# Fitting a nanobody to an SprT-like protein

Near the N-terminus of an SprT-like domain-containing protein from candidate phyla bacteria, a helix presents a small hydrophobic patch edged with charged side chains. This patch, the loop leading into it and part of a helix near the C-terminus form the surface our nanobody covers.

Target: MSDILDPRHEALVAHLFTRACMVLGMPGFELRPLRRRVRGVGKLHSYKLGYTKLGEKRVTVDLYTPRTMKPRKLDAILRVICHEFAHHQAPPRVYRHGFRLVRMAHHPPFWMQYKKNVAALVRDESLGRYFSAPTP

Starting nanobody: EVQLVESGGGVVQPGGSLRLSCAASGSISEFPLVAWYRQAPGKQRELVALIVSGKRITSADSVKGRFTISRVNAKDTVYLQMNSLRPEDTALYYCYMFSVRGGEELDYWGQGTLVTVSS

Here is the predicted structure of the unmutated complex.
């Protein structure tokens, strides 16, 4: 069985990712499609649409829906990319709470950076066309 | 606009080999997807082999181990090396490339080259 369900979709996403890297100033990053052989994800399971590791210039994104394995909407994929890049641009902060140190990845500067990333892609002449109707 | 011209088809005996070429009228370095499809009489067009994002190569199960796709960007050409040919490989073979230029999604098809495998 082929690991690539929709080659055109994957080629398009790879192109949009390269453009996103240029727009957001993230040179040298690589997109890795999430590879899985699941038809329907188990219920009650937490499901990640993407992830990244600090110290690696790589973003992993699920390009297909978990149940039906259909191409995900491009605006959803682009938002996941923006989310994962924000982890690199506004990395986790360590906060003191009593005698403990607490590490937070999704702190307020992260969410500010995420929104800036999305706005930058929406304004881009090439990428903006892939975003759906405005959100509140 | 890019035009694709296939060549290298012909008549060959079972067990023989052919090398198909797909020459592009422009640079293919900006084509993230290049592929070969085939259509046998009375059947739907099917994927034979592809290269996506410059590195990932996939082949149909029916041709795995026998057919090899390659690309040479310096020559603006994509190849299909077909070995151990069988009568069921008889088909019209099409070159396909996909690109995004100026924000537009562009699909390019050749007119095809005929491969006939018969004893």
């Amino acid at each position: 069985m082929s690991d690539i369900l929709d080659p055109r979709h994957e080629a398009l996403v790879a192109h949009l990712f390269t453009r996103a890297c240029m727009v957001l100033g993230m040179p040298g990053f690589e997109l890795r499609p999430l590879r899985r052989r699941v038809r329907g994800v188990g219920k009650l399971h937490s499901y990640k649409l993407g992830y990244t590791k600090l110290g690696e210039k790589r973003v992993t994104v699920d390009l297909y829906t978990p149940r039906t394995m259909k191409p995900r909407k491009l605006d959803a994929i682009l938002r996941v990319i923006c989310h994962e890049f924000a982890h690199h641009q506004a990395p986790p902060r360590v906060y003191r709470h009593g005698f403990r140190l607490v590490r937070m990845a999704h702190h307020p500067p992260f969410w500010m950076q995420y929104k800036k990333n999305v706005a930058a892609l929406v304004r881009d002449e090439s990428l903006g066309r892939y975003f759906s109707a405005p959100t509140p | 606009e890019v035009q694709l011209v296939e060549s290298g088809g012909g008549v060959v005996q079972p067990g023989g080999s052919l090398r198909l070429s797909c020459a592009a009228s422009g640079s293919i370095s900006e084509f993230p997807l290049v592929a070969w499809y085939r259509q046998a009489p009375g059947k739907q067009r099917e994927l034979v082999a592809l290269i996506v994002s410059g590195k990932r190569i996939t082949s149909a199960d029916s041709v795995k181990g026998r057919f090899t796709i390659s690309r040479v960007n310096a020559k603006d050409t994509v190849y299909l090396q077909m070995n151990s040919l069988r009568p069921e490989d008889t088909a019209l073979y099409y070159c396909y490339m996909f690109s995004v230029r100026g924000g537009e999604e562009l699909d390019y098809w050749g007119q095809g080259t005929l491969v006939t495998v018969s004893s």

Structures and binding effects alike are computed, not measured. Nanobody residues are numbered sequentially along the chain, without an antibody numbering scheme. Each mutant is built on the current lead, the best design so far.

## Arg98 and Ala102

For the nanobody with arginine in place of Phe98 and alanine in place of Gly102, predicted association is strongly disfavored relative to the starting design. In CDR3, Phe98 rests against the target's Arg8, Ala11 and Leu12, while Gly102 grazes its Arg129. The mutant has no reliable pose, plausibly because a positive charge suits neither the greasy patch nor the neighboring Arg8.

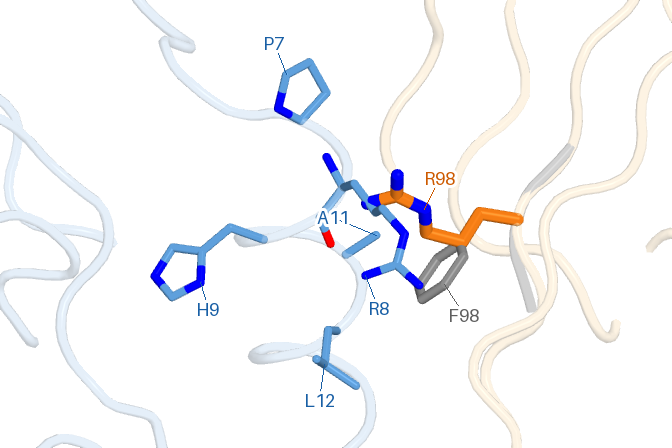
Arginine (orange) in place of Phe98 (gray), overlaid on the earlier pose near target Arg8, Ala11 and Leu12 (blue). The close-ups each come from a single predicted structure, whose polar contacts are dashed; the text counts only contacts that most of the models share.

## Tyr33 and Lys56

With tyrosine in place of Leu33 and lysine in place of Arg56, modelled binding is far weaker. Leu33, in CDR1, lies against target Pro7, Arg8 and Ala11. Arg56, in CDR2, touches target Ile4 and sits near the like-charged Arg35. No convincing complex emerges. Lysine keeps the charge, so the bulky tyrosine is the likelier culprit.

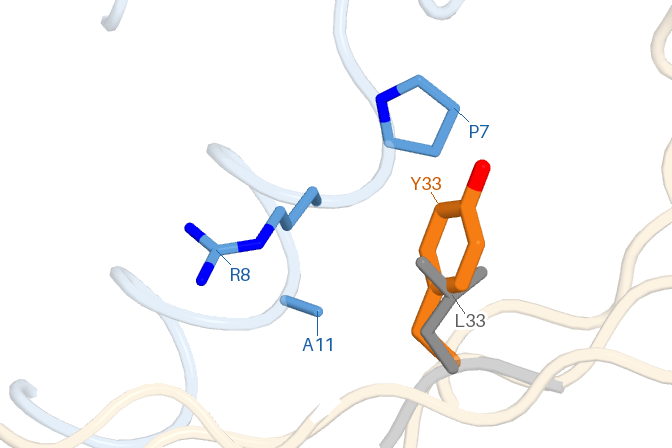
Tyrosine in place of Leu33, overlaid on the earlier pose beside target Pro7, Arg8 and Ala11.

## Asn98 and Asn103

The predicted effect of asparagine in place of both Phe98 and Gly103 is that binding gets much weaker. Gly103 makes a backbone hydrogen bond to target Arg129, and the mutant finds no dependable placement. A small polar amide is probably poor cover for the patch under Phe98, though the loop may also miss glycine's flexibility.

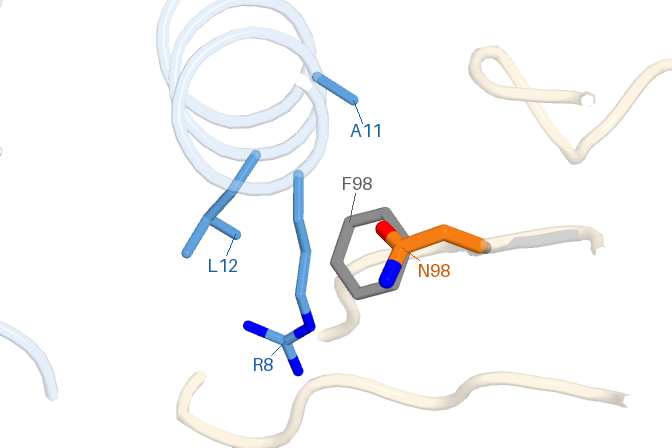
Asparagine in place of Phe98, overlaid on the earlier pose near target Arg8, Ala11 and Leu12.

## Met98 and Asp103

If methionine were put in place of Phe98 and aspartate in place of Gly103, binding would be expected to suffer. Methionine covers the same three target residues, and Asp103 keeps the backbone bond. The nanobody's Pro32 gains contact with target His15, but its Glu105 abandons Arg8 for a salt bridge to Arg129. That exchange may be the cost.

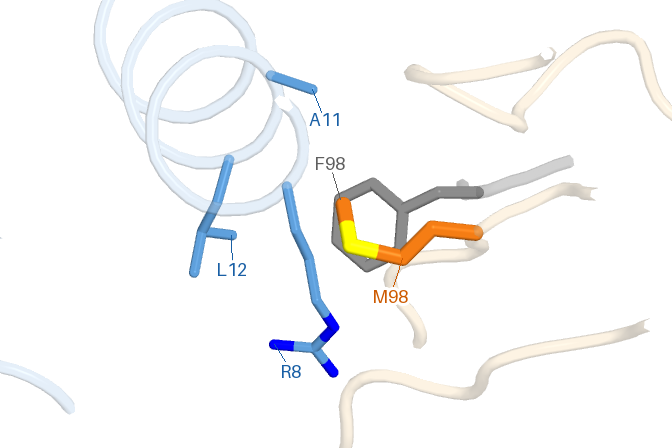
Methionine in place of Phe98, with target Arg8, Ala11 and Leu12.

## Tyr56 and Tyr107

In terms of predicted binding, tyrosine in place of both Arg56 and Asp107 is a long step backward. Asp107, in CDR3, forms a salt bridge with target Arg8 that neutral tyrosine cannot reproduce. This could explain why the mutant docks nowhere convincingly, although Tyr56 may contribute.

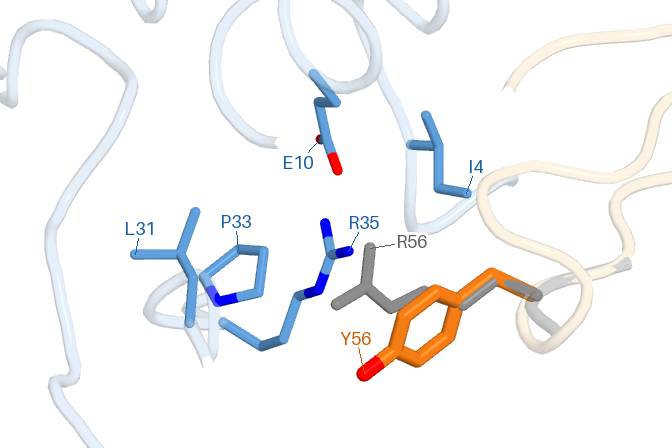
Tyrosine in place of Arg56, overlaid on the earlier pose near target Ile4, Glu10 and Arg35.

## Ile33 and Asp58

For the nanobody with isoleucine in place of Leu33 and aspartate in place of Thr58, computed association is heavily disfavored. Thr58, in CDR2, only brushes target Ser2 and Ile4, whereas Leu33 sits squarely on the helix. The new pose is uncertain. Isoleucine branches closer to the backbone and may fit badly, but either mutation could be responsible.

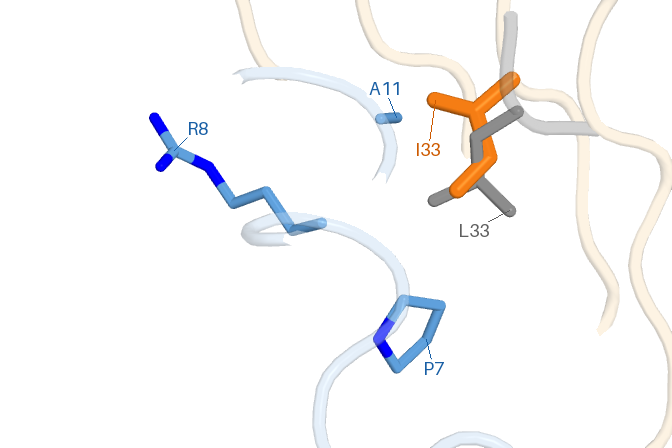
Isoleucine in place of Leu33, with target Pro7, Arg8 and Ala11.

## Phe56 and Leu98

With phenylalanine in place of Arg56 and leucine in place of Phe98, predicted binding is about the same as for the current lead. The nanobody sits differently, however: residue 56 moves from target Ile4 to Ala11, and Leu98 only skims Leu12. The tie says little about either mutation in the original pose, and neither is kept.

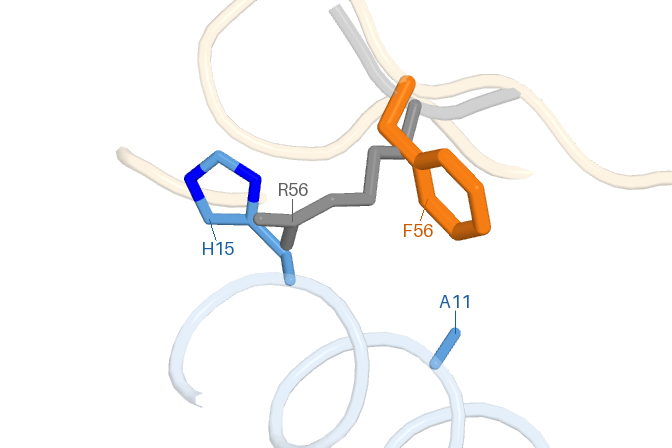
Phenylalanine in place of Arg56, with the old binder overlaid on the new pose near target Ala11 and His15.

## Arg57 and Asp58

The expected effect of arginine in place of Ile57 and aspartate in place of Thr58 is that binding gets stronger. Residue 57 has no lasting target contact before or after. Asp58 settles against target Met1, close to the like-charged Asp3, while the nanobody's Arg56 gains a salt bridge to Asp3. The benefit may come indirectly through that bridge. This mutant becomes the current lead.

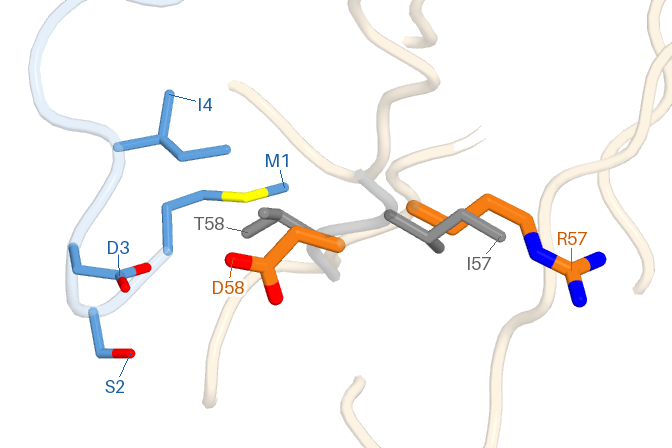
Aspartate in place of Thr58 and arginine in place of Ile57, with target Met1 through Ile4.

## Trp50 and Leu98

If tryptophan were put in place of Leu50 and leucine in place of Phe98, predicted binding would be little changed. In CDR2, Trp50 keeps target Pro7 and trades Met1 for Ser2. Leu98 holds only Arg8 of phenylalanine's three partners, and Gly103 loses its bond to Arg129. New contacts from the nanobody's Pro32, Leu47 and Tyr96 may compensate. The current lead stays.

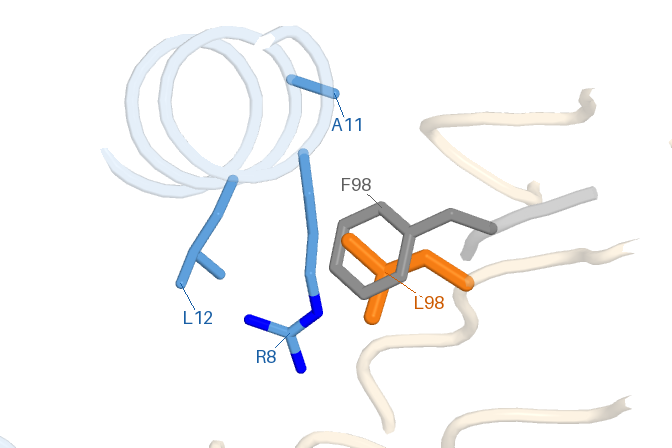
Leucine in place of Phe98, with target Arg8, Ala11 and Leu12.

## Ile33 and Trp102

In terms of modelled binding, isoleucine in place of Leu33 with tryptophan in place of Gly102 is a major setback. No trustworthy pose remains. Tryptophan may crowd target Ser126 and Arg129, which glycine just reaches. Still, both Ile33 mutants fare badly while Asp58, part of the earlier one, proves tolerable, suggesting that the surface at target Pro7 and Arg8 prefers leucine's shape.

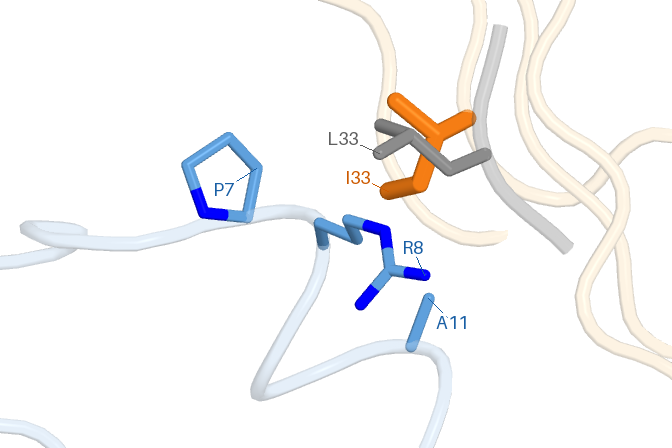
Isoleucine in place of Leu33, beside target Pro7, Arg8 and Ala11.

## Asn50 and Phe52

For the nanobody with asparagine in place of Leu50 and phenylalanine in place of Val52, predicted association is favored over the current lead. Asn50 largely gives up leucine's hold on target Met1 and Pro7. But where Val52 made only glancing contacts, Phe52 lies against Ile4, Glu10 and Ala11, so the ring probably fills spare room. The nanobody's Leu33 also regains Ala11, and framework Leu47 reaches Pro7, though Pro32 and Arg56 lose some packing. Both mutations carry forward.

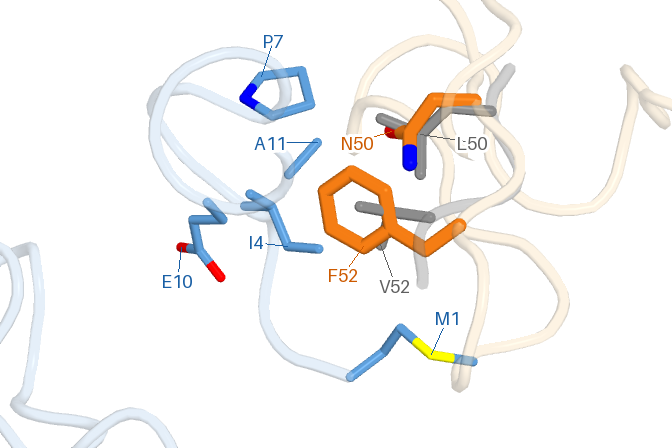
Phenylalanine in place of Val52 and asparagine in place of Leu50, with target Ile4, Pro7, Glu10 and Ala11.

## Leu32 and Ser54

With leucine in place of Pro32 and serine in place of Gly54, computed binding is stronger. Proline had no consistent partner, but the longer Leu32 in CDR1 reaches target His15, although Leu33 slips off Ala11. Residue 54 makes no steady contact either way, making leucine the more plausible source of the gain. This mutant is the new current lead.

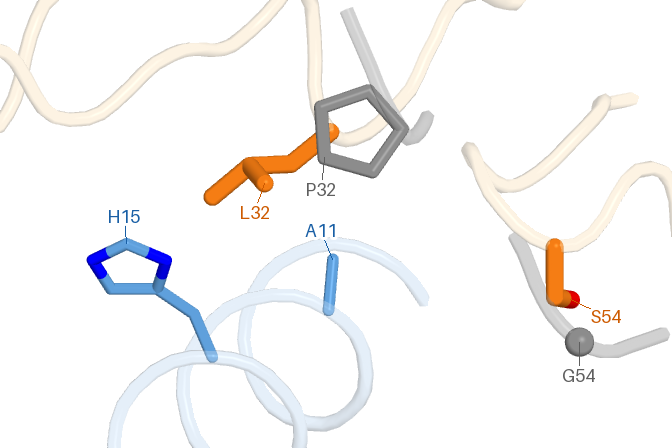
Leucine in place of Pro32 and serine in place of Gly54, with target Ala11 and His15.

## Asp98 and Tyr100

The predicted effect of aspartate in place of Phe98 and tyrosine in place of Val100 is that binding gets far weaker. The mutant cannot be placed with confidence. Even with target Arg8 nearby, a carboxylate over Ala11 and Leu12 is probably costly to bury. Tyrosine may also be too large where Val100 meets His15.

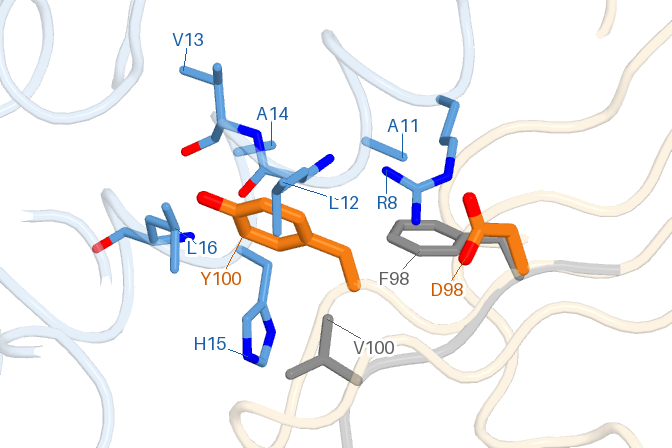
Tyrosine in place of Val100 and aspartate in place of Phe98, overlaid on the earlier pose near target Arg8, Ala11, Leu12 and His15.

## Leu50 and Tyr52

If leucine were put in place of Asn50 and tyrosine in place of Phe52, binding would be expected to stay about the same. Leu50 restores firm contact with target Pro7, and Tyr52 covers Pro7, Glu10 and Ala11, just as phenylalanine does in the current lead. Either ring seems to serve, and neither mutation is kept.

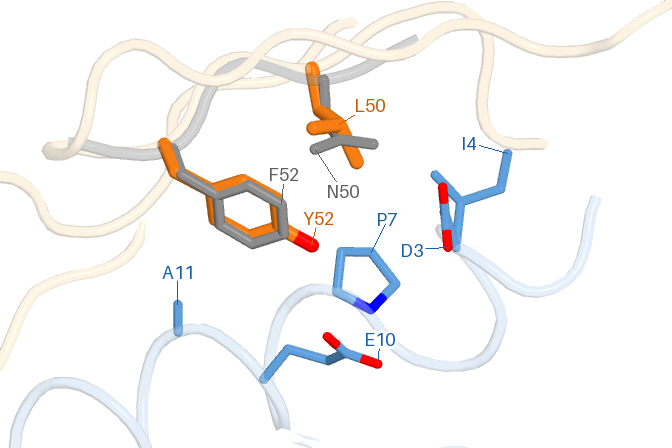
Tyrosine in place of Phe52 and leucine in place of Asn50, with target Pro7, Glu10 and Ala11.

## Phe33 and Arg96

In terms of predicted binding, phenylalanine in place of Leu33 with arginine in place of Tyr96 is a large step backward. Phe33 keeps target Pro7 but loses Arg8, and Arg96 brings a positive charge close to Arg8, which tyrosine merely grazed. The nanobody's Phe98 lets go of Ala11, and its Glu105 of Leu12. Crowding and repulsion may both contribute.

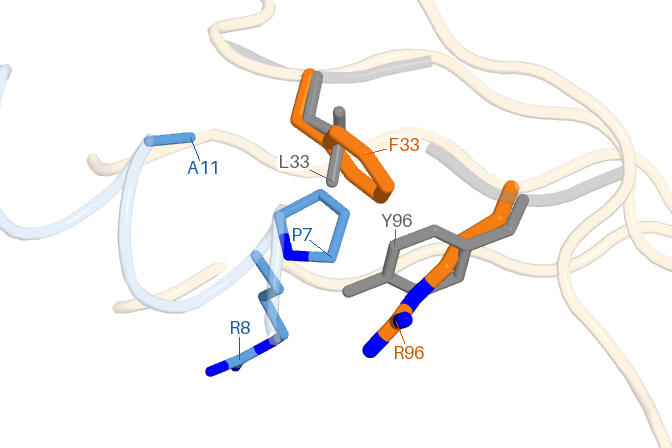
Phenylalanine in place of Leu33 and arginine in place of Tyr96, with target Pro7, Arg8 and Ala11.

## What this target wants

The best design carries Leu32, Asn50, Phe52, Ser54, Arg57 and Asp58. Its interface is confidently modelled, and its predicted binding is far better than the starting nanobody's.

Final nanobody: EVQLVESGGGVVQPGGSLRLSCAASGSISEFLLVAWYRQAPGKQRELVANIFSSKRRDSADSVKGRFTISRVNAKDTVYLQMNSLRPEDTALYYCYMFSVRGGEELDYWGQGTLVTVSS

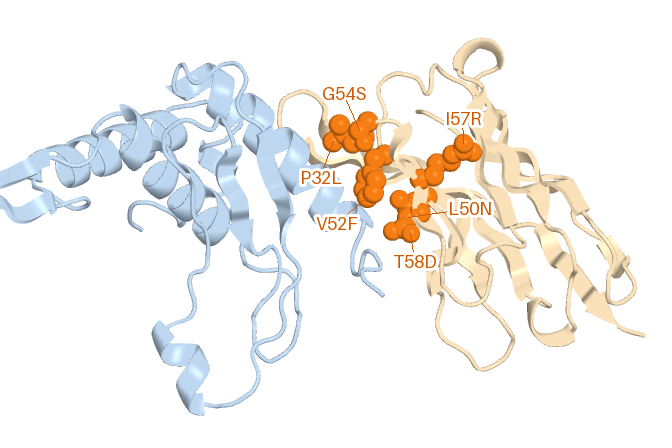
The final complex, target pale blue and nanobody pale orange, with side chains changed from the start as orange spheres.

The predictions favor hydrophobic cover along the target's helix: Leu33 on Pro7 and Arg8, Phe98 on Arg8, Ala11 and Leu12, an aromatic residue at 52 on Pro7, Glu10 and Ala11, and Leu32 with Val100 on His15. Position 50 appears permissive.

Around that core, they favor keeping acidic Glu105 and Asp107 paired with target Arg8, along with hydrogen bonds from Glu105 to Tyr130 and from the Gly103 backbone to Arg129. At the target's N-terminal loop, the final design has Asp58 against Ile4, and framework Lys64 now supplies the salt bridge to Asp3.

Every mutation was tested in a pair, so individual blame is an inference. Even so, the predictions argue against polar or charged side chains at nanobody position 98, rings or isoleucine at 33, and added positive charge beside the target's Arg8.